# Nanobody design review: a putative bacterial restriction endonuclease

The target is a putative restriction endonuclease domain-containing protein from bacteria.

Target sequence: MSPLLESPAQTPIRFKLQPVLRLNDDQLFDLCQLNRDLRIERSAEGELLIMSPTGSEAGARNSSLTGQLWFWNRTLGLGRTFDSSAGFVLPDGAMRSPDAAWIRRERWDALSAEQRQKFAPLPPDFVAELRSPSDLIADLKAKMQAYIDNGVTLGWLIDPQTRQVWIYRPNLPPELLQSPLSLSDPLLPGFVLDLGDIFTE

Starting nanobody, numbered sequentially: QVQLQESGGGLVQPGGSLRLSCAASGSTFIFFIMGWYRQVPGKERELVATIIGEDLAGFADSARGRFTISRGNAKNTVYLQMNNLKPEDTAVYYCWSLSVGEGVTETWGQGTQVTVSS

Predicted structure:
């Protein structure tokens, strides 16, 4: 006789609403605004993906990631940076909130004022995902591939638990880096992400 | 721990009405989504009606126009009003909720039988 076990909160709760209820982007945005203590996304199939809040240590790592990206971008002004509170509607219909994102200046400037106020209706040029203890690596890898399939040009999946980084680029298999000290890519000229504080125990 | 208790099921003739209710109890929680699924033996549960927040409601095509969903005054209760019932509405009806408290919790009720038969 086995005890009843509750699964750890390591995966999003997936709630299939369609066809019973179809949320448009404005309704989804309002739902997210009313539930700021939740991380809510929408899959390409229209499912709500509801994730547990980020822990304090993961929050500190996120701050280092987004802070470094923001500081770099401020210097040359080549684009616009975003943290996990921004949402992007992708061509396949998903709405995602990567831990960090960057969009080229010309692409961001082409949006109307209305488009900038809610979910931005485009894939970022760059995304990064920082694995938290509650995340399953396989789910994050699928999410990273979906970003690339939707037009993201560069993705970094950063796993502090294993000190691994997976680099995603169009038309290439993901590249694994083991215990790198830093990350860079020509898409982000002059940016060198220092992984020291992110990989701190 | 959140618990859901359904009531209001039973036997009814075609064309009749039933009102199902689902009362939530337990420790600290805020109901984010509540809804009703139904299950016919040998088939998967299907979402029949859901309500998000106070008034954002949706219904399966088989229920649209005949069923309504509402929250009670205490907001820990949800009602499914089922009118013009048909034999194909016969199923076990389950209350379901997604609640927010110290974390995100999915909870199912024990089910209540609805039988529509002459």
């Amino acid at each position: 006789m086995s005890p009843l076990l509750e699964s750890p909160a390591q995966t999003p709760i997936r709630f299939k609403l369609q066809p019973v209820l179809r949320l448009n982007d404005d309704q989804l945005f309002d739902l997210c605004q009313l539930n700021r203590d939740l991380r809510i996304e929408r899959s390409a199939e229209g499912e709500l993906l509801i994730m547990s809040p980020t822990g304090s240590e993961a929050g500190a790592r996120n701050s280092s990631l987004t802070g470094q990206l923001w500081f770099w971008n401020r210097t040359l002004g080549l684009g616009r940076t975003f943290d996990s509170s921004a949402g992007f509607v992708l061509p396949d219909g998903a709405m995602r909130s990567p831990d960090a994102a960057w969009i080229r200046r010309e692409r961001w400037d082409a949006l109307s004022a209305e488009q900038r106020q809610k979910f931005a209706p485009l894939p970022p040029d760059f995304v990064a995902e920082l694995r938290s203890p509650s995340d399953l690596i396989a789910d994050l890898k699928a999410k990273m591939q979906a970003y690339i399939d939707n037009g993201v040009t560069l993705g970094w999946l950063i796993d502090p638990q294993t000190r691994q980084v997976w680099i995603y680029r169009p038309n290439l298999p993901p590249e694994l880096l083991q215990s790198p000290l830093s990350l860079s890519d020509p898409l982000l000229p002059g940016f060198v992400l220092d992984l020291g504080d992110i990989f701190t125990e | 721990q959140v618990q859901l208790q359904e009531s209001g099921g039973g036997l009814v003739q075609p064309g009749g009405s039933l009102r199902l209710s689902c009362a939530a109890s337990g420790s600290t929680f805020i109901f984010f989504i509540m809804g009703w699924y139904r299950q016919v033996p040998g088939k998967e549960r299907e979402l029949v009606a859901t309500i998000i927040g106070e008034d954002l409601a949706g219904f399966a095509d088989s229920a649209r126009g005949r069923f309504t969903i509402s929250r009670g005054n205490a907001k820990n209760t949800v009602y499914l009003q089922m009118n013009n019932l048909k034999p194909e509405d016969t199923a076990v009806y389950y209350c379901w909720s997604l609640s927010v408290g110290e974390g995100v919790t999915e909870t199912w009720g024990q089910g209540t039988q609805v039988t529509v038969s002459s």

All structures, and every gain, loss or lack of change in binding, are computed estimates rather than measurements.

## L56S/F59Y/V104A

In the nanobody's CDR2, Leu56 rests on target Leu21 and Leu23, and Phe59 shares a backbone hydrogen bond with target Val20. In CDR3, Val104 meets target Ile13 and Ile50.

The design is predicted to diminish binding sharply, and no reliable complex emerges. Serine and alanine may remove too much hydrophobic surface, though Tyr59 could also contribute. The starting nanobody remains the current lead.

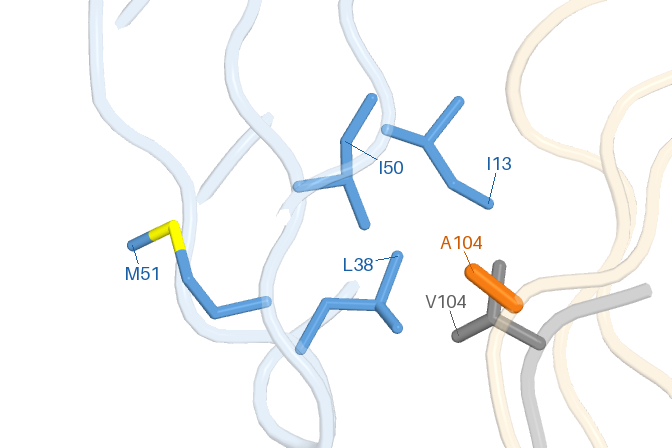
V104A beside target Ile13 and Ile50, with the old side chain gray, the new one orange and target residues blue. The close-ups each come from a single predicted structure, whose polar contacts are dashed; a bond that most other predictions lack is treated as absent in the text.

## F32I/G53N

Phe32 in CDR1 touches target Leu31, Asn35, Ile40 and Ile50, while Gly53 in CDR2 has no consistent partner.

This pair is predicted to be helpful and is carried forward. Ile32 retains only the Asn35 contact, and Asn53 makes no lasting one. Packing shifts elsewhere: binder Leu47 trades target Phe15 for Leu17, binder Ile52 trades Leu31 for Leu23, and binder Leu98 gains Phe15. These exchanges do not clearly explain the improvement.

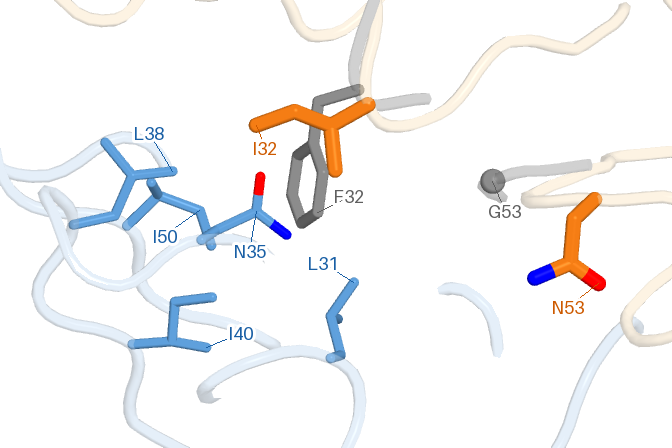
F32I/G53N with target Leu31, Asn35, Ile40 and Ile50.

## T50N/V100I

Thr50 in CDR2 lies against target Leu17 and Leu21, and Val100 in CDR3 against target Leu38.

By the model, this design is much less likely to bind than the current lead, and its placement is uncertain. Asparagine's polar amide may suit the leucines less than threonine's methyl group does, but neither mutation is tested alone.

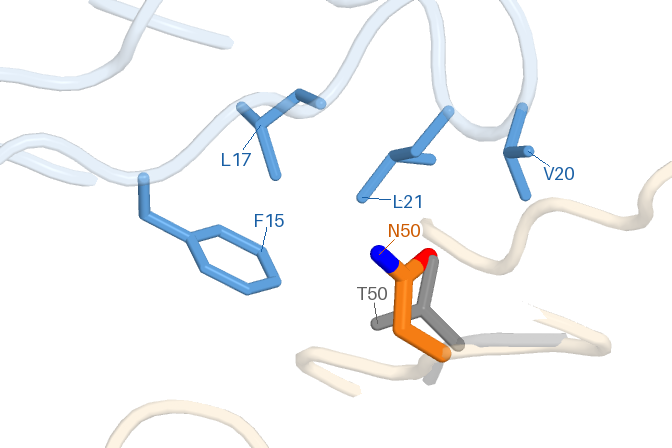
T50N among target Phe15, Leu17, Val20 and Leu21.

## I52M/F59Y

In CDR2, Ile52 contacts target Leu21 and Leu23, while Phe59 makes its backbone bond to target Val20.

The mutations are predicted to be very harmful and are dropped. Met52 keeps both leucines and adds target Leu31, and Tyr59 preserves the bond. However, binder Leu47, Leu98 and Val104 lose target Leu17, Ile13 and Leu38, respectively. The local gain may come at the expense of the wider fit.

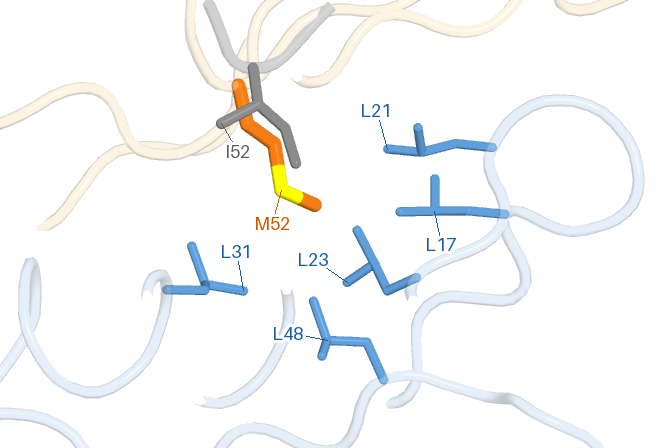
I52M near target Leu21, Leu23 and Leu31.

## L56V/G58Y/F59W

Within CDR2, Leu56 now touches target Leu23 and Gln27, Gly58 grazes target Val20 and Leu21, and Phe59 bonds to the Val20 backbone.

Together, the changes are predicted to diminish binding greatly relative to the current lead, leaving no dependable pose. Adjacent large rings may crowd the close approach between the two backbones.

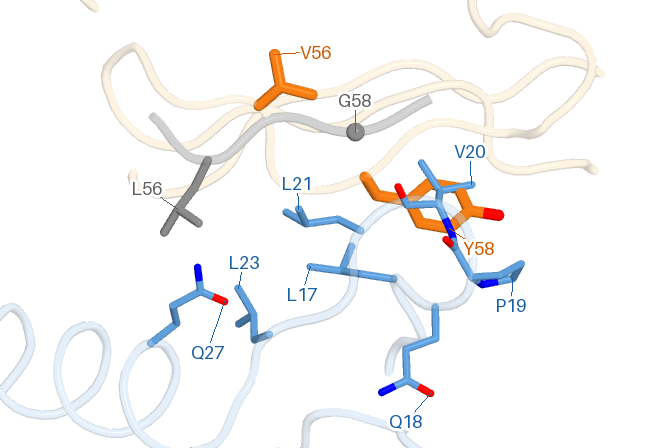
L56V/G58Y laid onto the earlier design's pose, near target Val20, Leu21, Leu23 and Gln27.

## I32V/V100E

Binder Ile32 touches target Asn35, and binder Val100 touches target Leu38.

The model makes this design less likely to bind, so the current lead stands. Both contacts survive, but Glu100 sits close to target Asp37. Repulsion between the two negative charges is a plausible cause, though the smaller Val32 may matter too.

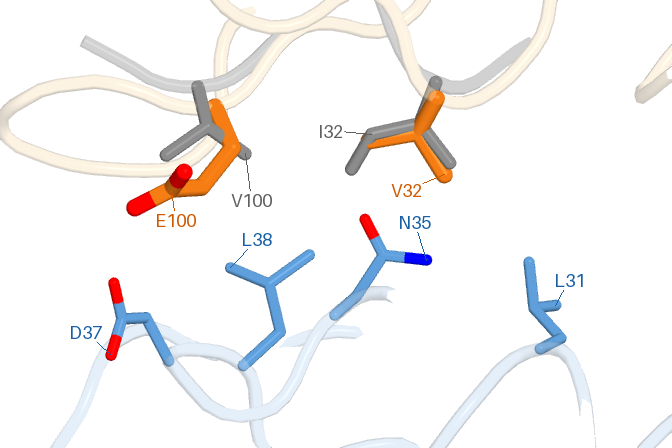
I32V/V100E with target Asn35, Asp37 and Leu38.

## G58L/G103L

Both binder glycines make only glancing contact: Gly58 with target Val20 and Leu21, and Gly103, in CDR3, with target Ser52.

Replacing them with leucine is predicted to be strongly harmful, and neither change is kept. No convincing complex forms. Light contact need not mean spare room, since glycine can fit spaces and backbone shapes that leucine cannot.

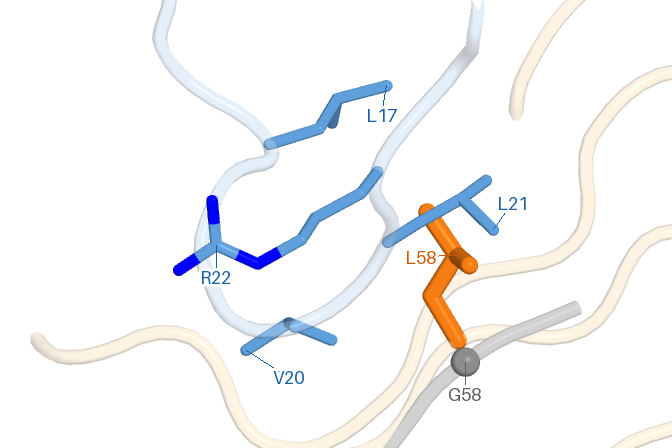
G58L laid onto the earlier design's pose, beside target Val20, Leu21 and Arg22.

## G58F/L98I

Binder Gly58 skims target Val20 and Leu21, while Leu98 in CDR3 nestles against target Ile13, Phe15 and Ile50.

Binding becomes far less likely than for the current lead, according to the model, which cannot place the nanobody reliably. A ring at position 58 may obstruct docking, and isoleucine's branch nearer the backbone could disturb packing at 98.

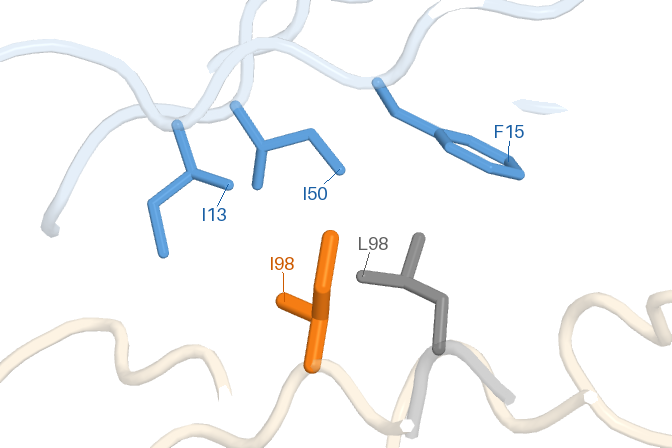
L98I against target Ile13, Phe15 and Ile50.

## L56M/E106D

Binder Leu56 rests on target Leu23 and Gln27, and Glu106 in CDR3 leans on target Ile13.

This design is predicted to boost binding and becomes the current lead. Met56 keeps both partners, the shorter Asp106 only brushes Ile13, and binder Ile52 regains target Leu31. Flexible methionine may let CDR2 settle better against the target helix, although its effect is not separated from that of Asp106.

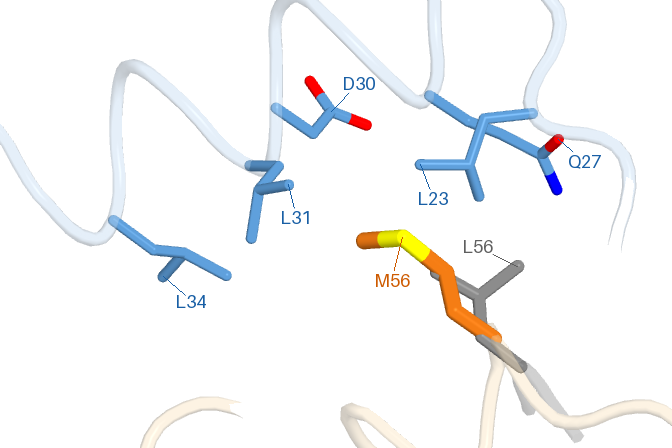
L56M alongside target Leu23, Gln27, Asp30 and Leu31.

## I52D/A57L/G58T

In CDR2, Ile52 sits among target Leu21, Leu23 and Leu31. Neighbouring binder residues Ala57 and Gly58 lightly touch Leu21, with Gly58 also near target Val20.

The combination is predicted to be highly harmful and is discarded. The nanobody adopts a different pose, in which Asp52 hydrogen-bonds to target Gln115, Thr58 bonds to the backbone of target Ser112, and Leu57 grazes that serine. The cost of burying a charge among leucines probably disfavors the original site.

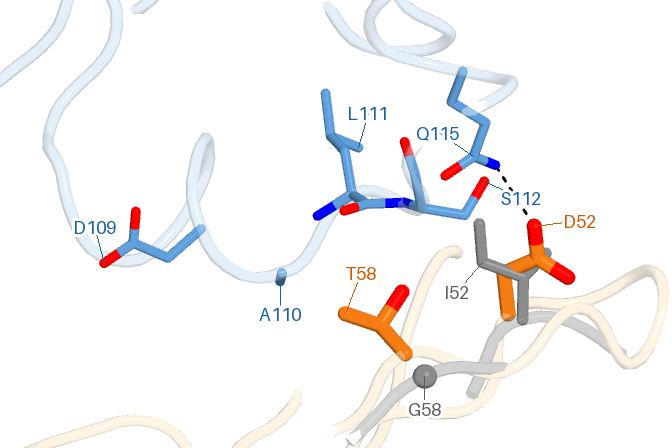
I52D/G58T with the old binder laid onto the new pose, near target Ser112 and Gln115.

## D55E/G58F

Asp55 in CDR2 scarcely reaches target Gln27, and binder Gly58 lies just beside target Val20 and Leu21.

Compared with the current lead, the pair is predicted to diminish binding severely. No trustworthy pose remains. Because D55E preserves charge and every design replacing Gly58 has fared badly, the added ring is the likelier cause.

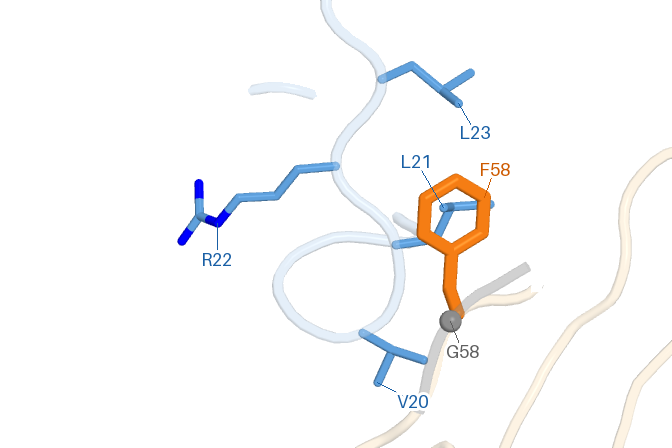
G58F laid onto the earlier design's pose, next to target Val20, Leu21, Arg22 and Leu23.

## F59I/V100F/G103Y

Binder Phe59 bonds to the backbone of target Val20, Val100 contacts target Leu38, and Gly103 brushes target Ser52.

By the model, this design is more likely to bind, and all three mutations are retained. Phe100 spreads across target Asp37, Leu38 and Pro53, while binder Thr50 picks up target Leu17. Ile59 loses the backbone bond and only skims Val20, and Tyr103 stays marginal at Ser52. Broader, uncharged packing at position 100 may outweigh the lost bond.

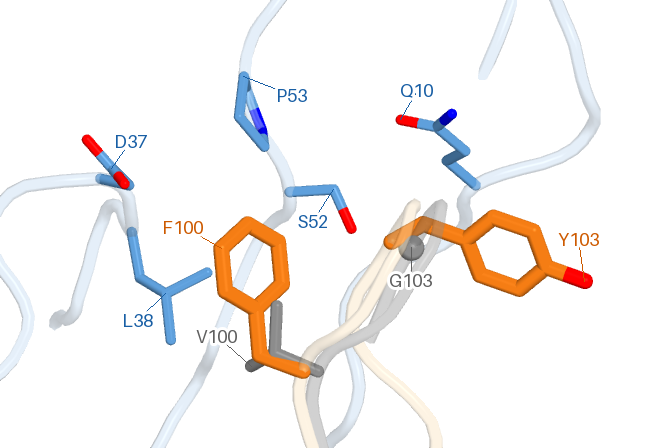
V100F/G103Y with target Asp37, Leu38, Ser52 and Pro53.

## I32R/I52L

Binder Ile32 meets target Asn35, and Ile52 now touches target Leu23 and Leu31.

The mutations are predicted to be helpful and join the current lead. Arg32 hydrogen-bonds to Asn35 and forms a salt bridge with target Asp37, which binder Phe100 no longer touches. Leu52 adds target Leu21, and binder Asn53 reaches target Leu34. Target Phe15 gains binder Leu47 and Thr50 but loses Leu98, while Thr50 leaves target Leu17. Charge pairing and a better hydrophobic fit could both contribute.

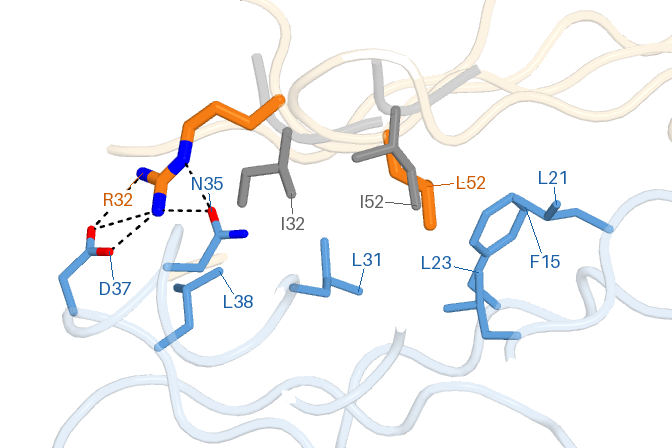
I32R/I52L near target Leu21, Leu23, Leu31, Asn35 and Asp37.

## I33M/M56H

Ile33 in CDR1 rests on target Phe15 and Ile50. Binder Met56 now lies along the target helix at Gln27, Asp30 and Leu31.

The model finds this design much less likely to bind, and it is set aside. Met33 exchanges Phe15 for Leu31, while His56 touches target Leu23 and Gln27. Binder Leu52 gains target Phe15 and Leu17 but loses Leu23, and binder Leu47 and Thr50 also shed contacts. Poorer coverage of the helix and disturbed packing around Phe15 may account for the decline.

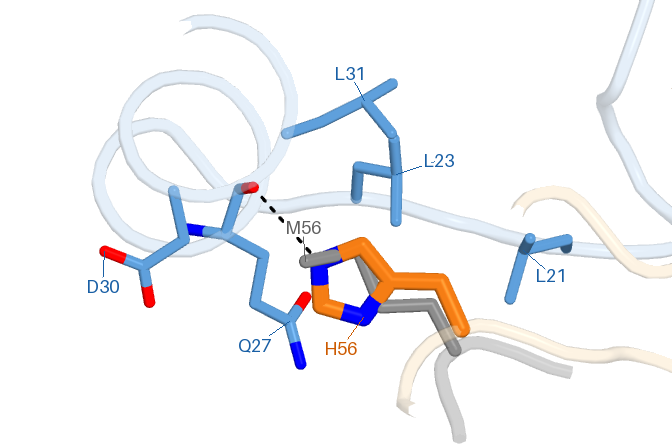
M56H beside target Leu23, Gln27, Asp30 and Leu31.

## R32I/M56L/V104L

Binder Arg32 engages target Asn35 and Asp37, and Met56 covers target Gln27, Asp30 and Leu31. Val104 touches target Ser52 and makes a backbone hydrogen bond to it.

These changes are predicted to diminish binding steeply from the current lead. Ile32 gives up the polar interactions for target Leu38, Leu56 returns to target Leu23 and Gln27, and Leu104 leaves Ser52 for target Ile13, Ile50 and Met51. The new hydrophobic contacts apparently cannot replace the salt bridge, hydrogen bonds and helix packing.

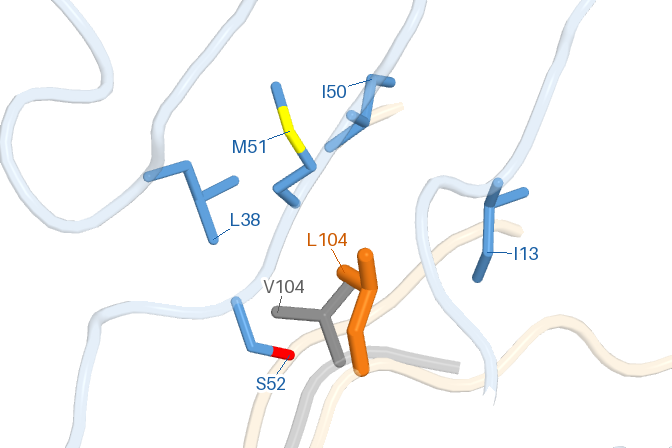
V104L among target Ile13, Ile50, Met51 and Ser52.

## Final design

The best design comes from the I32R/I52L step and is predicted to be far more likely to bind than the starting nanobody. It carries F32R/I52L/G53N/L56M/F59I/V100F/G103Y/E106D, and its interface is modelled with confidence.

Final sequence: QVQLQESGGGLVQPGGSLRLSCAASGSTFIFRIMGWYRQVPGKERELVATILNEDMAGIADSARGRFTISRGNAKNTVYLQMNNLKPEDTAVYYCWSLSFGEYVTDTWGQGTQVTVSS

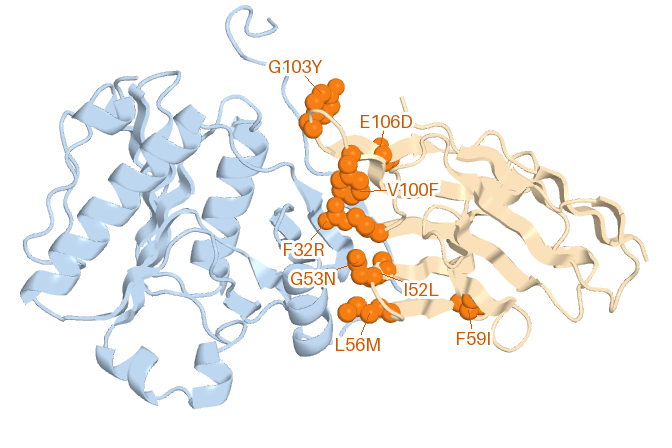
The whole final complex, with the target pale blue, the binder pale orange and side chains that differ from the start as orange spheres.

## What this target wants from a binder

The predictions favor a hydrophobic core with specific polar contacts around it. Binder Ile33, Thr50, Trp96, Leu98 and framework Leu47 cover target strand residues Ile13, Phe15 and Ile50 and the adjoining loop. Position 52 suits a branched aliphatic side chain facing target Leu21, Leu23 and Leu31, while methionine at 56 follows the helix.

Around this core, the favored binder has a positive Arg32 facing target Asp37, with both Arg32 and Asn53 hydrogen-bonding to target Asn35. An uncharged aromatic at 100 covers target Leu38, and Val104 makes a backbone bond to target Ser52.

The predictions argue for keeping binder Gly58 and avoiding acidic residues at 52 or 100, asparagine at 50, and serine or histidine at 56. Designs with tyrosine or tryptophan at 59 also fare poorly, whereas isoleucine is tolerated. Every mutation is tested alongside others, so these single-position preferences remain inferences.